# Tuning an antibody against a Stenotrophomonas DUF2489 protein

The starting design was an antibody Fv, a heavy chain (HC) and a light chain (LC) variable domain, modelled against a DUF2489 domain-containing protein from Stenotrophomonas. Every structure here was predicted, and the effect of each change was inferred from those predictions rather than measured.

Target sequence: MAEHERQKRYVSPARREALRICAGMLVRLVDVVEGCHRLTLLRRAAGVDEWDRDFAVFAEMSEEFDRLGAWEGRRYWSEEELAKAVPDGREIAARARAMTERGCHSVVRRVVAEAEG

Starting design: VH: QVQLQQSGPRLVRPSQTLSLTCAISGDSVSSRRAMKSWIRQSPSRGLEWLGRTYYRSRWINDYAVSVKSRITVNPDTSRNQFTLQLNSVTPEDTALYYCARLTKELTSTGLYYKYYWGQGTLVTVSS VL: QSALTQPASVSGSPGQSITISCTGTSSDIFQYSSVNWYQQHPDKAPKVLLYEDDDRPSGVSSRFSGSKSGNTASLTISGLQAEDQADYHCSSYANPNTRVFGGGTKLTVL

The two are predicted to dock like this:
């Protein structure tokens, strides 16, 4: 439909923010713990299906970080916090970076293609 | 091993409600990591996604526009199954009906989706 | 109408490569959604060949590969074998919460 196609040229604020976060995670300017939490919160506003595989990875990592803090009733927002408070926190963060890399590239590609098209 | 077993009538008269059941073994119908769907297939229309249900603090339903006014998908946690109800059927609803389950599995090496299909139920709608 | 169009049939000889297309009726259908590919042998339920345009599940032959460009996704089968004779379906999102399937393609192995 015409409105459908016009909306594709407009890049929503949520989609632009998702791009910024993902690009930042790829170059280590955005912390993977913070990035996963923020991308999980952005999913609906970005118009992404609940079962989208890239955002599913961000959500699963966000939940993993929350489980690590659940006993103490806190949420970690950085690798540094995780490393201080959790055994193997650095290794957990490194795995999360590896697990999210493909999704970050995909989100960047999708949003860039939308902006150029 | 997750398996899906379908049951339901093979013949339904026009204007009646088509009701099919998909029983799950090997996992819970209420798992937040799983999405449950109904899909049908006919020679004239091919595969047609009808709708889904999944649990996120409550049961969430999404339905195809073409059937949205007539369809209901319900979980039954006590029997570990989910159902399709399609109201006011016509001969155009004649099809092979499948239930399906998508499960996300997070492993040390990645996130993996697994798809499980029921065996299919051929439903004929005619007088 | 289906939002995804596939050729009704394709054919190839053993050892050849063939490509099955899946074209969206909107020029932007694939920019926010991945395309899945399914194989269906007669009297069997479909099974997933490819997730996320080109991601192959464990146990699926490397002869199956996928690509996407603009509003067209493609499934390529290299080294065609007799057991590849089947129906092939693509799917994608019609919008964030709903999926659609293509019309399906019958592959005949000559």
């Amino acid at each position: 439909m015409a409105e459908h196609e016009r909306q594709k040229r407009y890049v929503s604020p949520a989609r632009r923010e998702a791009l910024r976060i993902c690009a930042g995670m790829l170059v280590r300017l955005v912390d993977v713990v913070e990035g996963c939490h923020r991308l999980t919160l952005l999913r609906r506003a970005a118009g992404v299906d609940e079962w989208d595989r890239d955002f599913a990875v961000f959500a699963e990592m966000s939940e993993e970080f929350d489980r690590l803090g659940a006993w103490e009733g806190r949420r970690y927002w950085s690798e540094e916090e995780l490393a201080k408070a959790v055994p193997d926190g650095r290794e957990i963060a490194a795995r999360a970076r590896a697990m999210t890399e493909r999704g970050c590239h995909s989100v960047v590609r999708r949003v860039v293609a939308e902006a150029e098209g | 091993q997750v398996q899906l077993q379908q049951s339901g009538p093979r013949l339904v008269r026009p204007s009646q409600t088509l009701s099919l059941t998909c029983a799950i073994s090997g996992d819970s119908v209420s798992s937040r990591r799983a999405m449950k769907s109904w899909i049908r297939q006919s020679p004239s229309r091919g595969l047609e996604w009808l709708g889904r249900t999944y649990y996120r603090s409550r049961w969430i339903n999404d339905y195809a526009v073409s059937v949205k006014s007539r369809i209901t998908v319900n979980p039954d946690t006590s029997r570990n199954q989910f159902t399709l109800q399609l109201n006011s059927v016509t001969p155009e609803d004649t099809a092979l009906y499948y239930c399906a389950r998508l499960t996300k599995e997070l492993t040390s090496t990645g996130l993996y989706y697994k798809y499980y299909w029921g065996q299919g139920t051929l439903v004929t709608v005619s007088s | 109408q289906s939002a995804l169009t596939q050729p009704a049939s394709v054919s190839g000889s053993p050892g050849q490569s063939i490509t099955i297309s899946c074209t969206g009726t909107s020029s932007d259908i694939f920019q926010y959604s991945s395309v899945n590919w399914y194989q269906q042998h007669p009297d069997k339920a479909p099974k997933v060949l490819l997730y996320e345009d080109d991601d192959r599940p464990s146990g699926v032959s490397s002869r199956f590969s996928g690509s996407k460009s603009g509003n067209t996704a493609s499934l390529t089968i290299s080294g065609l074998q007799a057991e590849d004779q089947a129906d092939y379906h693509c799917s994608s999102y019609a919008n964030p919460n709903t999926r659609v399937f293509g019309g399906g393609t019958k592959l005949t192995v000559l």

Numbering runs sequentially along each chain and follows no antibody scheme. Antibody residues are marked HC or LC, and unmarked ones belong to the target.

The Fv sat over the target loop from Gly47 to Asp52 and the nearby helices. HC Met35, HC Tyr54, HC Leu102, HC Lys104 and HC Tyr113 surrounded the loop's Trp51, while basic HC side chains paired with Asp49, Glu50, Glu60 and Glu63. In CDR-H3, HC Leu111 lay against Arg53, Ala56 and Val57. In CDR-L1, LC Tyr32 reached Arg15, Arg110 and Glu114. Each variant was built on and compared with the best design so far, called the parent sequence.

1. LC Tyr32Phe ranked about level with the parent sequence and was not kept. Removing the hydroxyl cost a hydrogen bond to Glu114, but the ring stayed against Arg15 and also rested on Val48, Arg110 and Val111. The added nonpolar contact may have offset the loss.

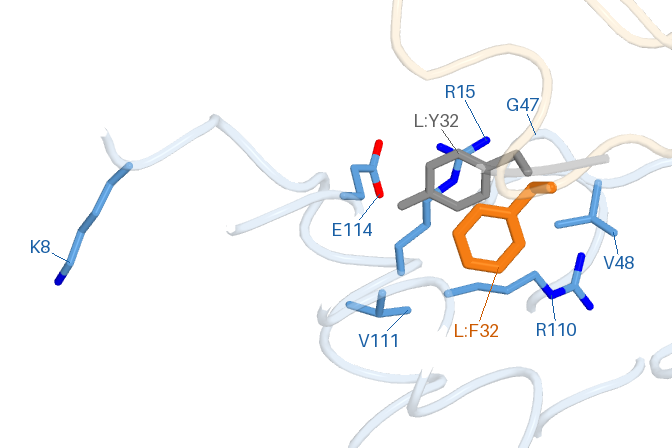
LC Tyr32Phe near Arg15, Val48, Arg110 and Glu114, with the old side chain gray, the new one orange and target residues blue. Dashes in these pictures mark polar contacts in a single prediction; the text follows the consensus of the predictions, so the two can differ.

2. HC Leu102Met + HC Thr107Pro ranked far worse. In CDR-H3, the leucine had leaned on Trp51 and the threonine had grazed Met99. The variant could not be placed reliably on the target. Proline may have distorted the loop by restricting its backbone, though this pair alone could not assign the blame.

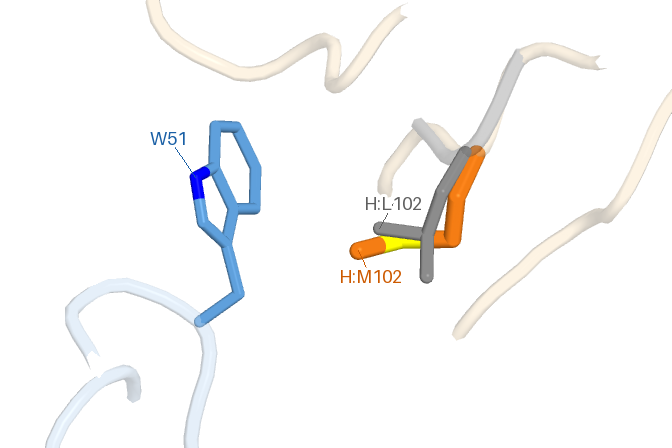
HC Leu102Met beside Trp51, with the variant laid onto the parent's pose.

3. HC Leu111Arg + LC Tyr32Lys was predicted to destabilize the complex severely, leaving no dependable binding geometry. The leucine had covered Ala56 and Val57, and the tyrosine had lain against Arg15 and Glu114. Flexible cations probably replaced that packing poorly, especially with target arginines beside both sites.

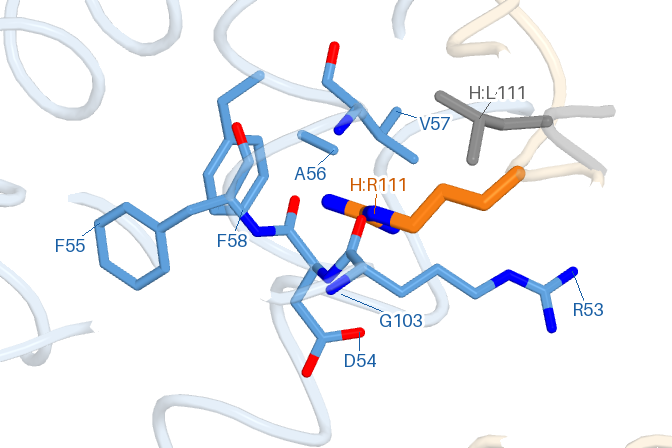
HC Leu111Arg near Arg53, Ala56 and Val57, overlaid on the parent's pose.

4. HC Leu111Glu underperformed badly in silico. The leucine's contacts with Arg53, Ala56 and Val57 gave way to an uncertain placement of the whole Fv. This single change suggests that the patch needs a nonpolar partner, since a carboxylate is costly to pull out of water.

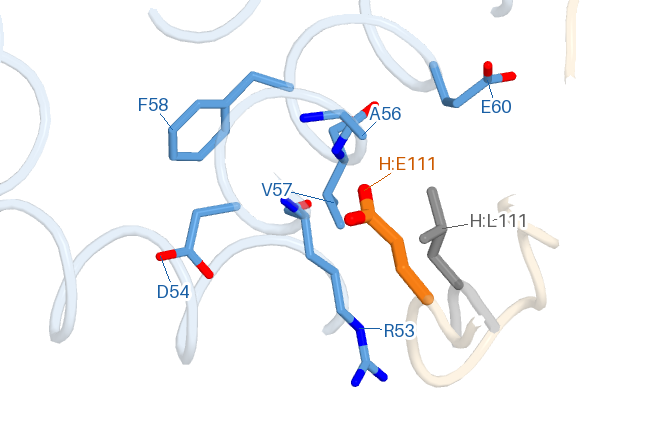
HC Leu111Glu near Arg53, Ala56, Val57 and Glu60, overlaid on the parent's pose.

5. HC Met35Glu + LC Gln31Thr + LC Tyr32Phe ranked better and became the parent sequence. In CDR-H1, the glutamate kept methionine's contact with Trp51 and added a hydrogen bond to it, despite sitting near the like-charged Asp49. The threonine settled on Arg110, which glutamine had only brushed, and the phenylalanine packed as in variant 1. Since that last change was neutral alone, the gain probably involved one or both of the others.

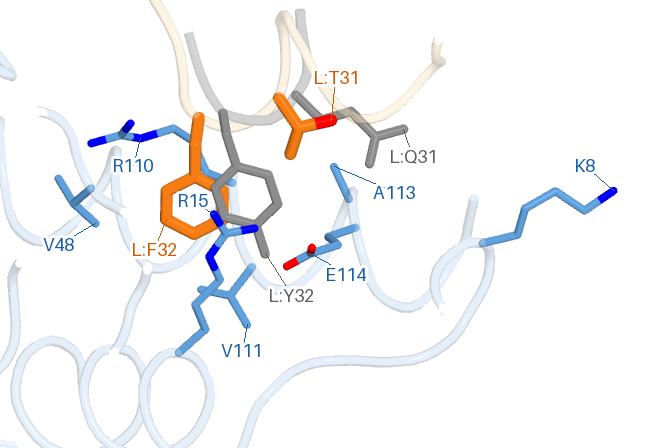
LC Tyr32Phe and LC Gln31Thr among Arg15, Val48, Arg110, Val111 and Glu114.

6. For HC Glu35Ala + LC Asp55Asn, the predicted effect was neutral. Alanine still touched Trp51, shedding both the hydrogen bond and the charge conflict with Asp49. In CDR-L2, a salt bridge to Arg53 became a hydrogen bond. Losses and gains may have cancelled, and the parent sequence stayed.

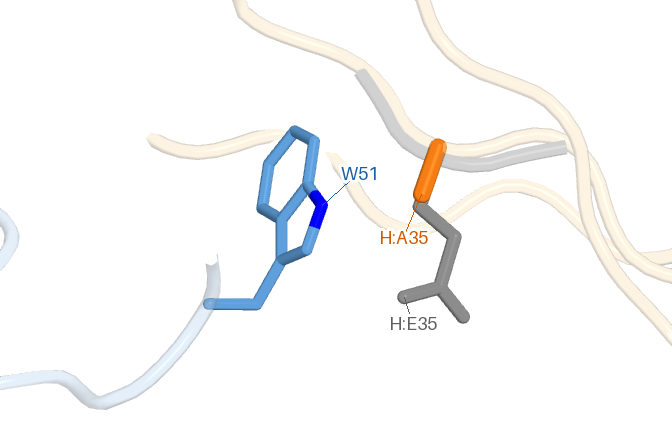
HC Glu35Ala beside Trp51, with the parent laid onto the variant's pose.

7. HC Arg33His left the ranking essentially unchanged and was set aside. This CDR-H1 position traded its salt bridge to Glu60 for a hydrogen bond. Neighbouring HC Arg32 picked up a bridge to Glu60, which may have compensated.

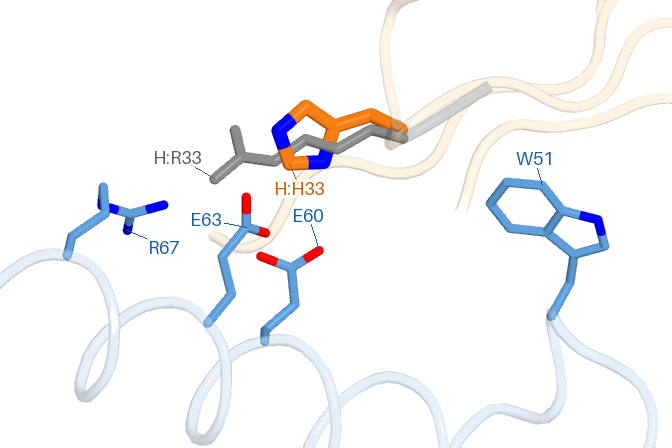
HC Arg33His with Trp51, Glu60, Glu63 and Arg67.

8. HC Leu102Val performed much like the parent sequence in silico and was not adopted. The shorter side chain still reached Trp51, so a smaller hydrophobic group seemed sufficient. Elsewhere, LC Glu52 gained a salt bridge to Arg53, and HC Glu35 no longer crowded Asp49.

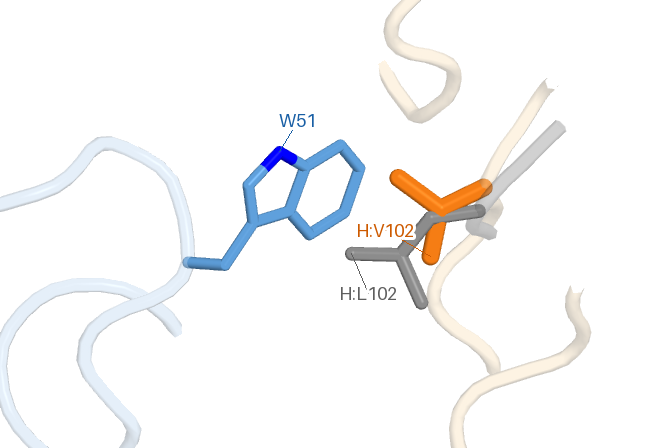
HC Leu102Val next to Trp51.

9. HC Arg32Phe was predicted to make little difference to binding, so the arginine stayed. Its salt bridge to Glu63 disappeared in the variant, and the phenylalanine found no lasting partner. That bridge probably contributed little, as is common for ion pairs exposed to water.

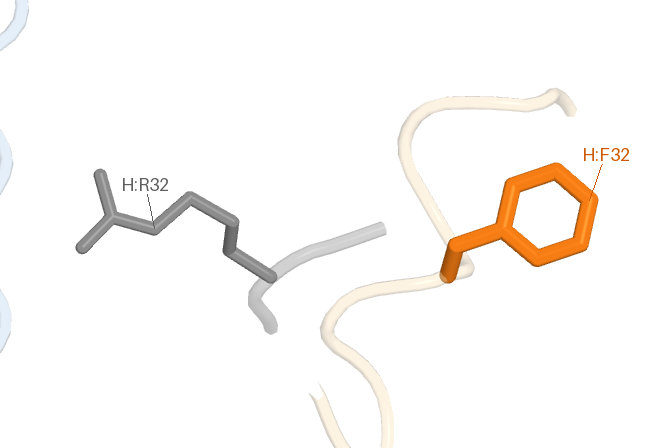
HC Arg32Phe, with the parent laid onto the variant's pose and no target residue near enough to draw.

10. HC Arg33His + HC Ala34Phe + LC Phe32Asp had a strongly negative predicted effect, and no trustworthy arrangement emerged. The histidine had been tolerated alone, which points toward the other changes. Aspartate removed the ring that had covered Val48 and Val111, while phenylalanine added bulk where alanine had just skimmed Trp51. Either could have been disruptive.

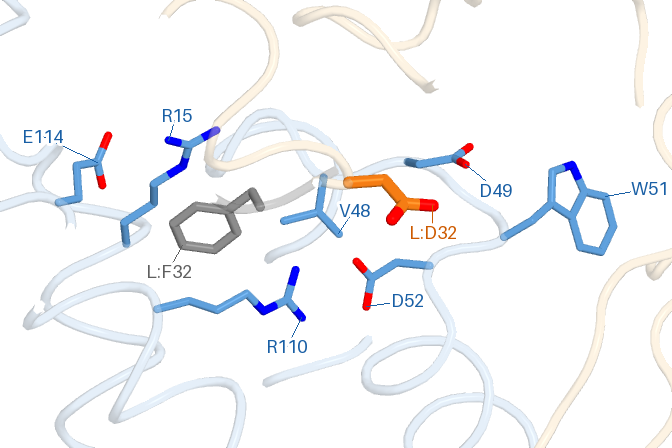
LC Phe32Asp near Arg15, Val48, Asp49 and Arg110, overlaid on the parent's pose.

11. HC Arg33Val ranked on a par with the parent sequence and was not retained. The salt bridge to Glu60 gave way to glancing contact with Glu60 and Trp51. Together with variant 7, this suggested that the position did not need a positive charge.

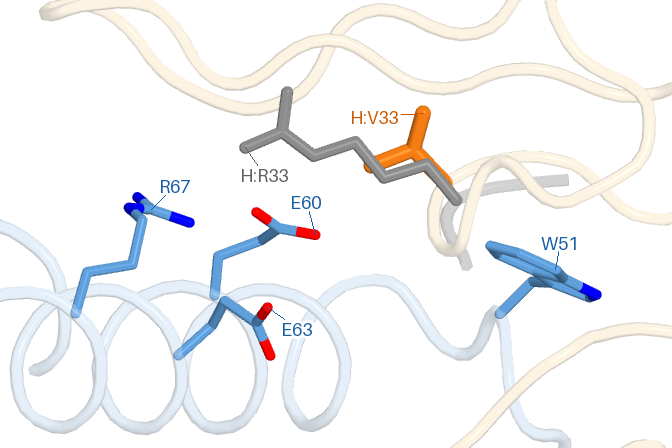
HC Arg33Val with Trp51, Glu60, Glu63 and Arg67.

12. HC Arg52Glu + LC Asp54Arg was predicted to impair binding. In CDR-H2, HC Arg52 had paired with Asp49, albeit close to Arg44, whereas LC Asp54 had only just reached Arg53. Neither replacement held a steady contact. Losing the Asp49 bridge is the likelier cause, although the two charge reversals were not tested separately.

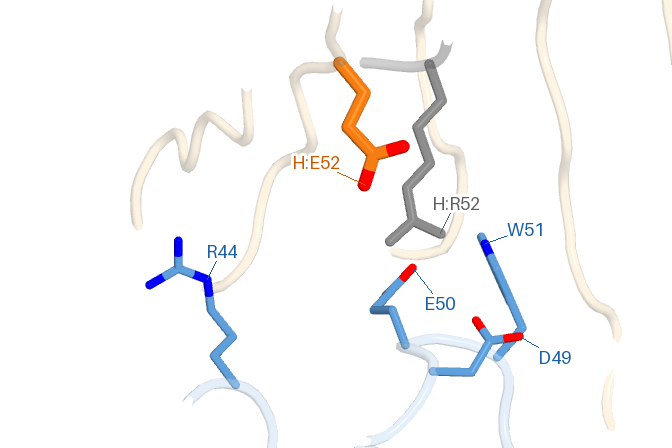
HC Arg52Glu near Arg44, Asp49, Glu50 and Trp51.

13. HC Lys36Ser outperformed the parent sequence in silico and was carried forward. Neither side chain at this CDR-H1 position made lasting contact with the target. LC Glu52 gained a bridge to Arg53 and the conflict between HC Glu35 and Asp49 eased, but both also happened in the neutral variant 8, so the contacts do not explain the gain. Serine may simply have fitted better within the antibody.

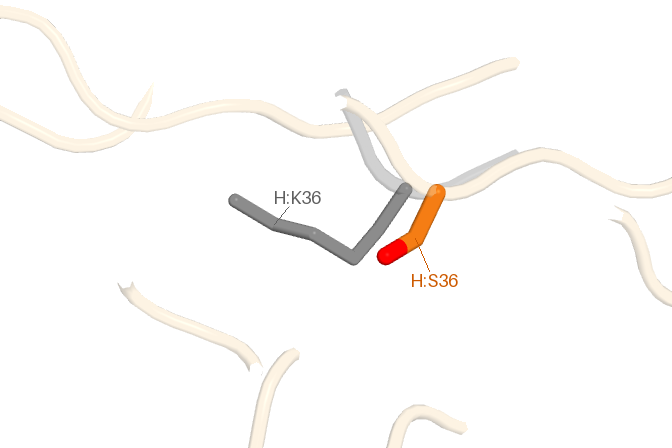
HC Lys36Ser, with no target residue near enough to draw.

14. HC Leu102Met + HC Gly110Glu was predicted to stabilize the complex and became the parent sequence. Methionine kept leucine's contact with Trp51, and glutamate lightly touched Met99 where glycine had no partner. HC Tyr54 lost hydrogen bonds to Arg43 and Arg44 but closed onto Trp51 along with HC Arg56, while HC Tyr113 gained packing against Arg53. This snugger fit may explain the gain, though neither change can take sole credit. The result also made proline the stronger suspect in variant 2.

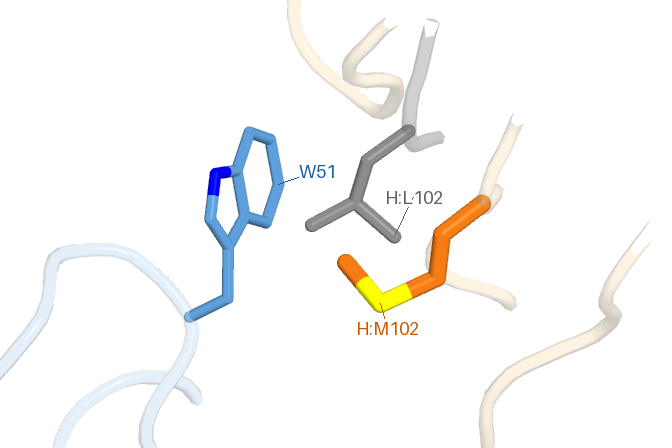
HC Leu102Met next to Trp51.

15. HC Tyr113Phe + LC Ser27Gly + LC Glu52Tyr ranked about the same and was not kept. The phenylalanine stayed on Trp51 and Arg53 but lost tyrosine's hydrogen bond to the Trp51 backbone. LC Tyr52 exchanged glutamate's bond to the Arg53 backbone for bonds to the target's Asp52, Asp54 and Arg110, perhaps balancing that loss. LC position 27 had no steady contact before or after.

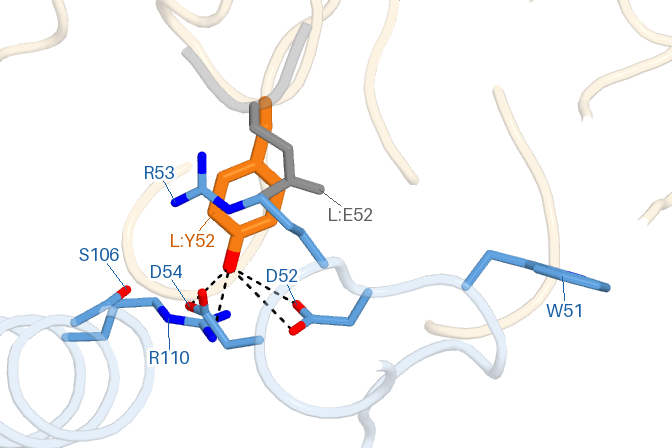
LC Glu52Tyr among the target's Asp52, Arg53, Asp54 and Arg110.

16. With HC Leu111Ile + LC Ser27Arg, the predicted effect was negative. Isoleucine held on to Ala56 and Val57 but lost leucine's packing against Arg53, and HC Tyr113 lost its own as well. The arginine merely grazed Gly117, where serine had no partner. Isoleucine branches closer to the backbone and may have suited the site less well, but its effect was not isolated.

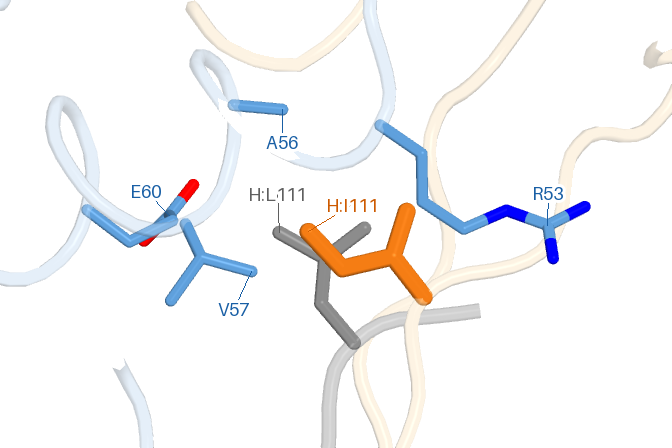
HC Leu111Ile with Arg53, Ala56, Val57 and Glu60.

The best design was variant 14, which ranked far better than the start. It had accumulated HC Met35Glu + HC Lys36Ser + HC Leu102Met + HC Gly110Glu + LC Gln31Thr + LC Tyr32Phe, and its interface was predicted with confidence.

Final design: VH: QVQLQQSGPRLVRPSQTLSLTCAISGDSVSSRRAESSWIRQSPSRGLEWLGRTYYRSRWINDYAVSVKSRITVNPDTSRNQFTLQLNSVTPEDTALYYCARMTKELTSTELYYKYYWGQGTLVTVSS VL: QSALTQPASVSGSPGQSITISCTGTSSDIFTFSSVNWYQQHPDKAPKVLLYEDDDRPSGVSSRFSGSKSGNTASLTISGLQAEDQADYHCSSYANPNTRVFGGGTKLTVL

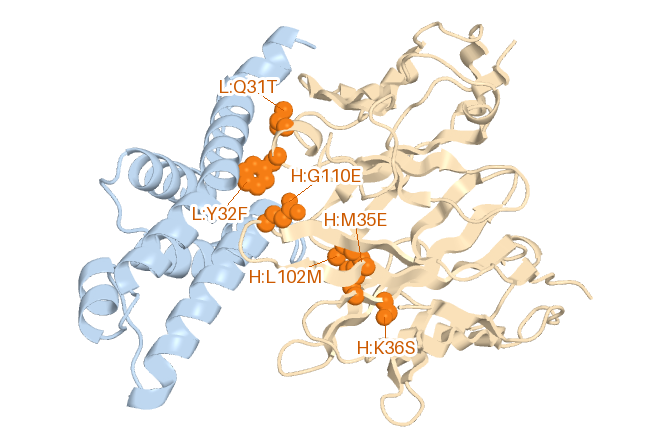
The final complex, with the target pale blue, the antibody pale orange and side chains that differ from the start as orange spheres.

For this target, the predictions favor a binder that encloses Trp51. That means a hydrophobic residue at HC 102, where leucine, valine and methionine all fitted, supported by aromatic rings at HC 54 and HC 113. Glutamate at HC 35 can add a hydrogen bond, though it did not appear essential, and serine is preferred to lysine next door at HC 36. Two further patches favor nonpolar cover: leucine at HC 111 over Arg53, Ala56 and Val57, and phenylalanine or tyrosine at LC 32 beside Arg15 and Arg110.

Around this core, the favored design keeps basic residues at HC 52, HC 56 and HC 104, facing Asp49, Glu50 and Glu60 respectively, whereas the arginines at HC 32 and HC 33 were individually dispensable. The clearest thing to avoid is an acid at HC 111. Combined changes also argue, less directly, against arginine or isoleucine there, a charge at LC 32, proline at HC 107, bulk at HC 34, and reversing the charges at HC 52 and LC 54.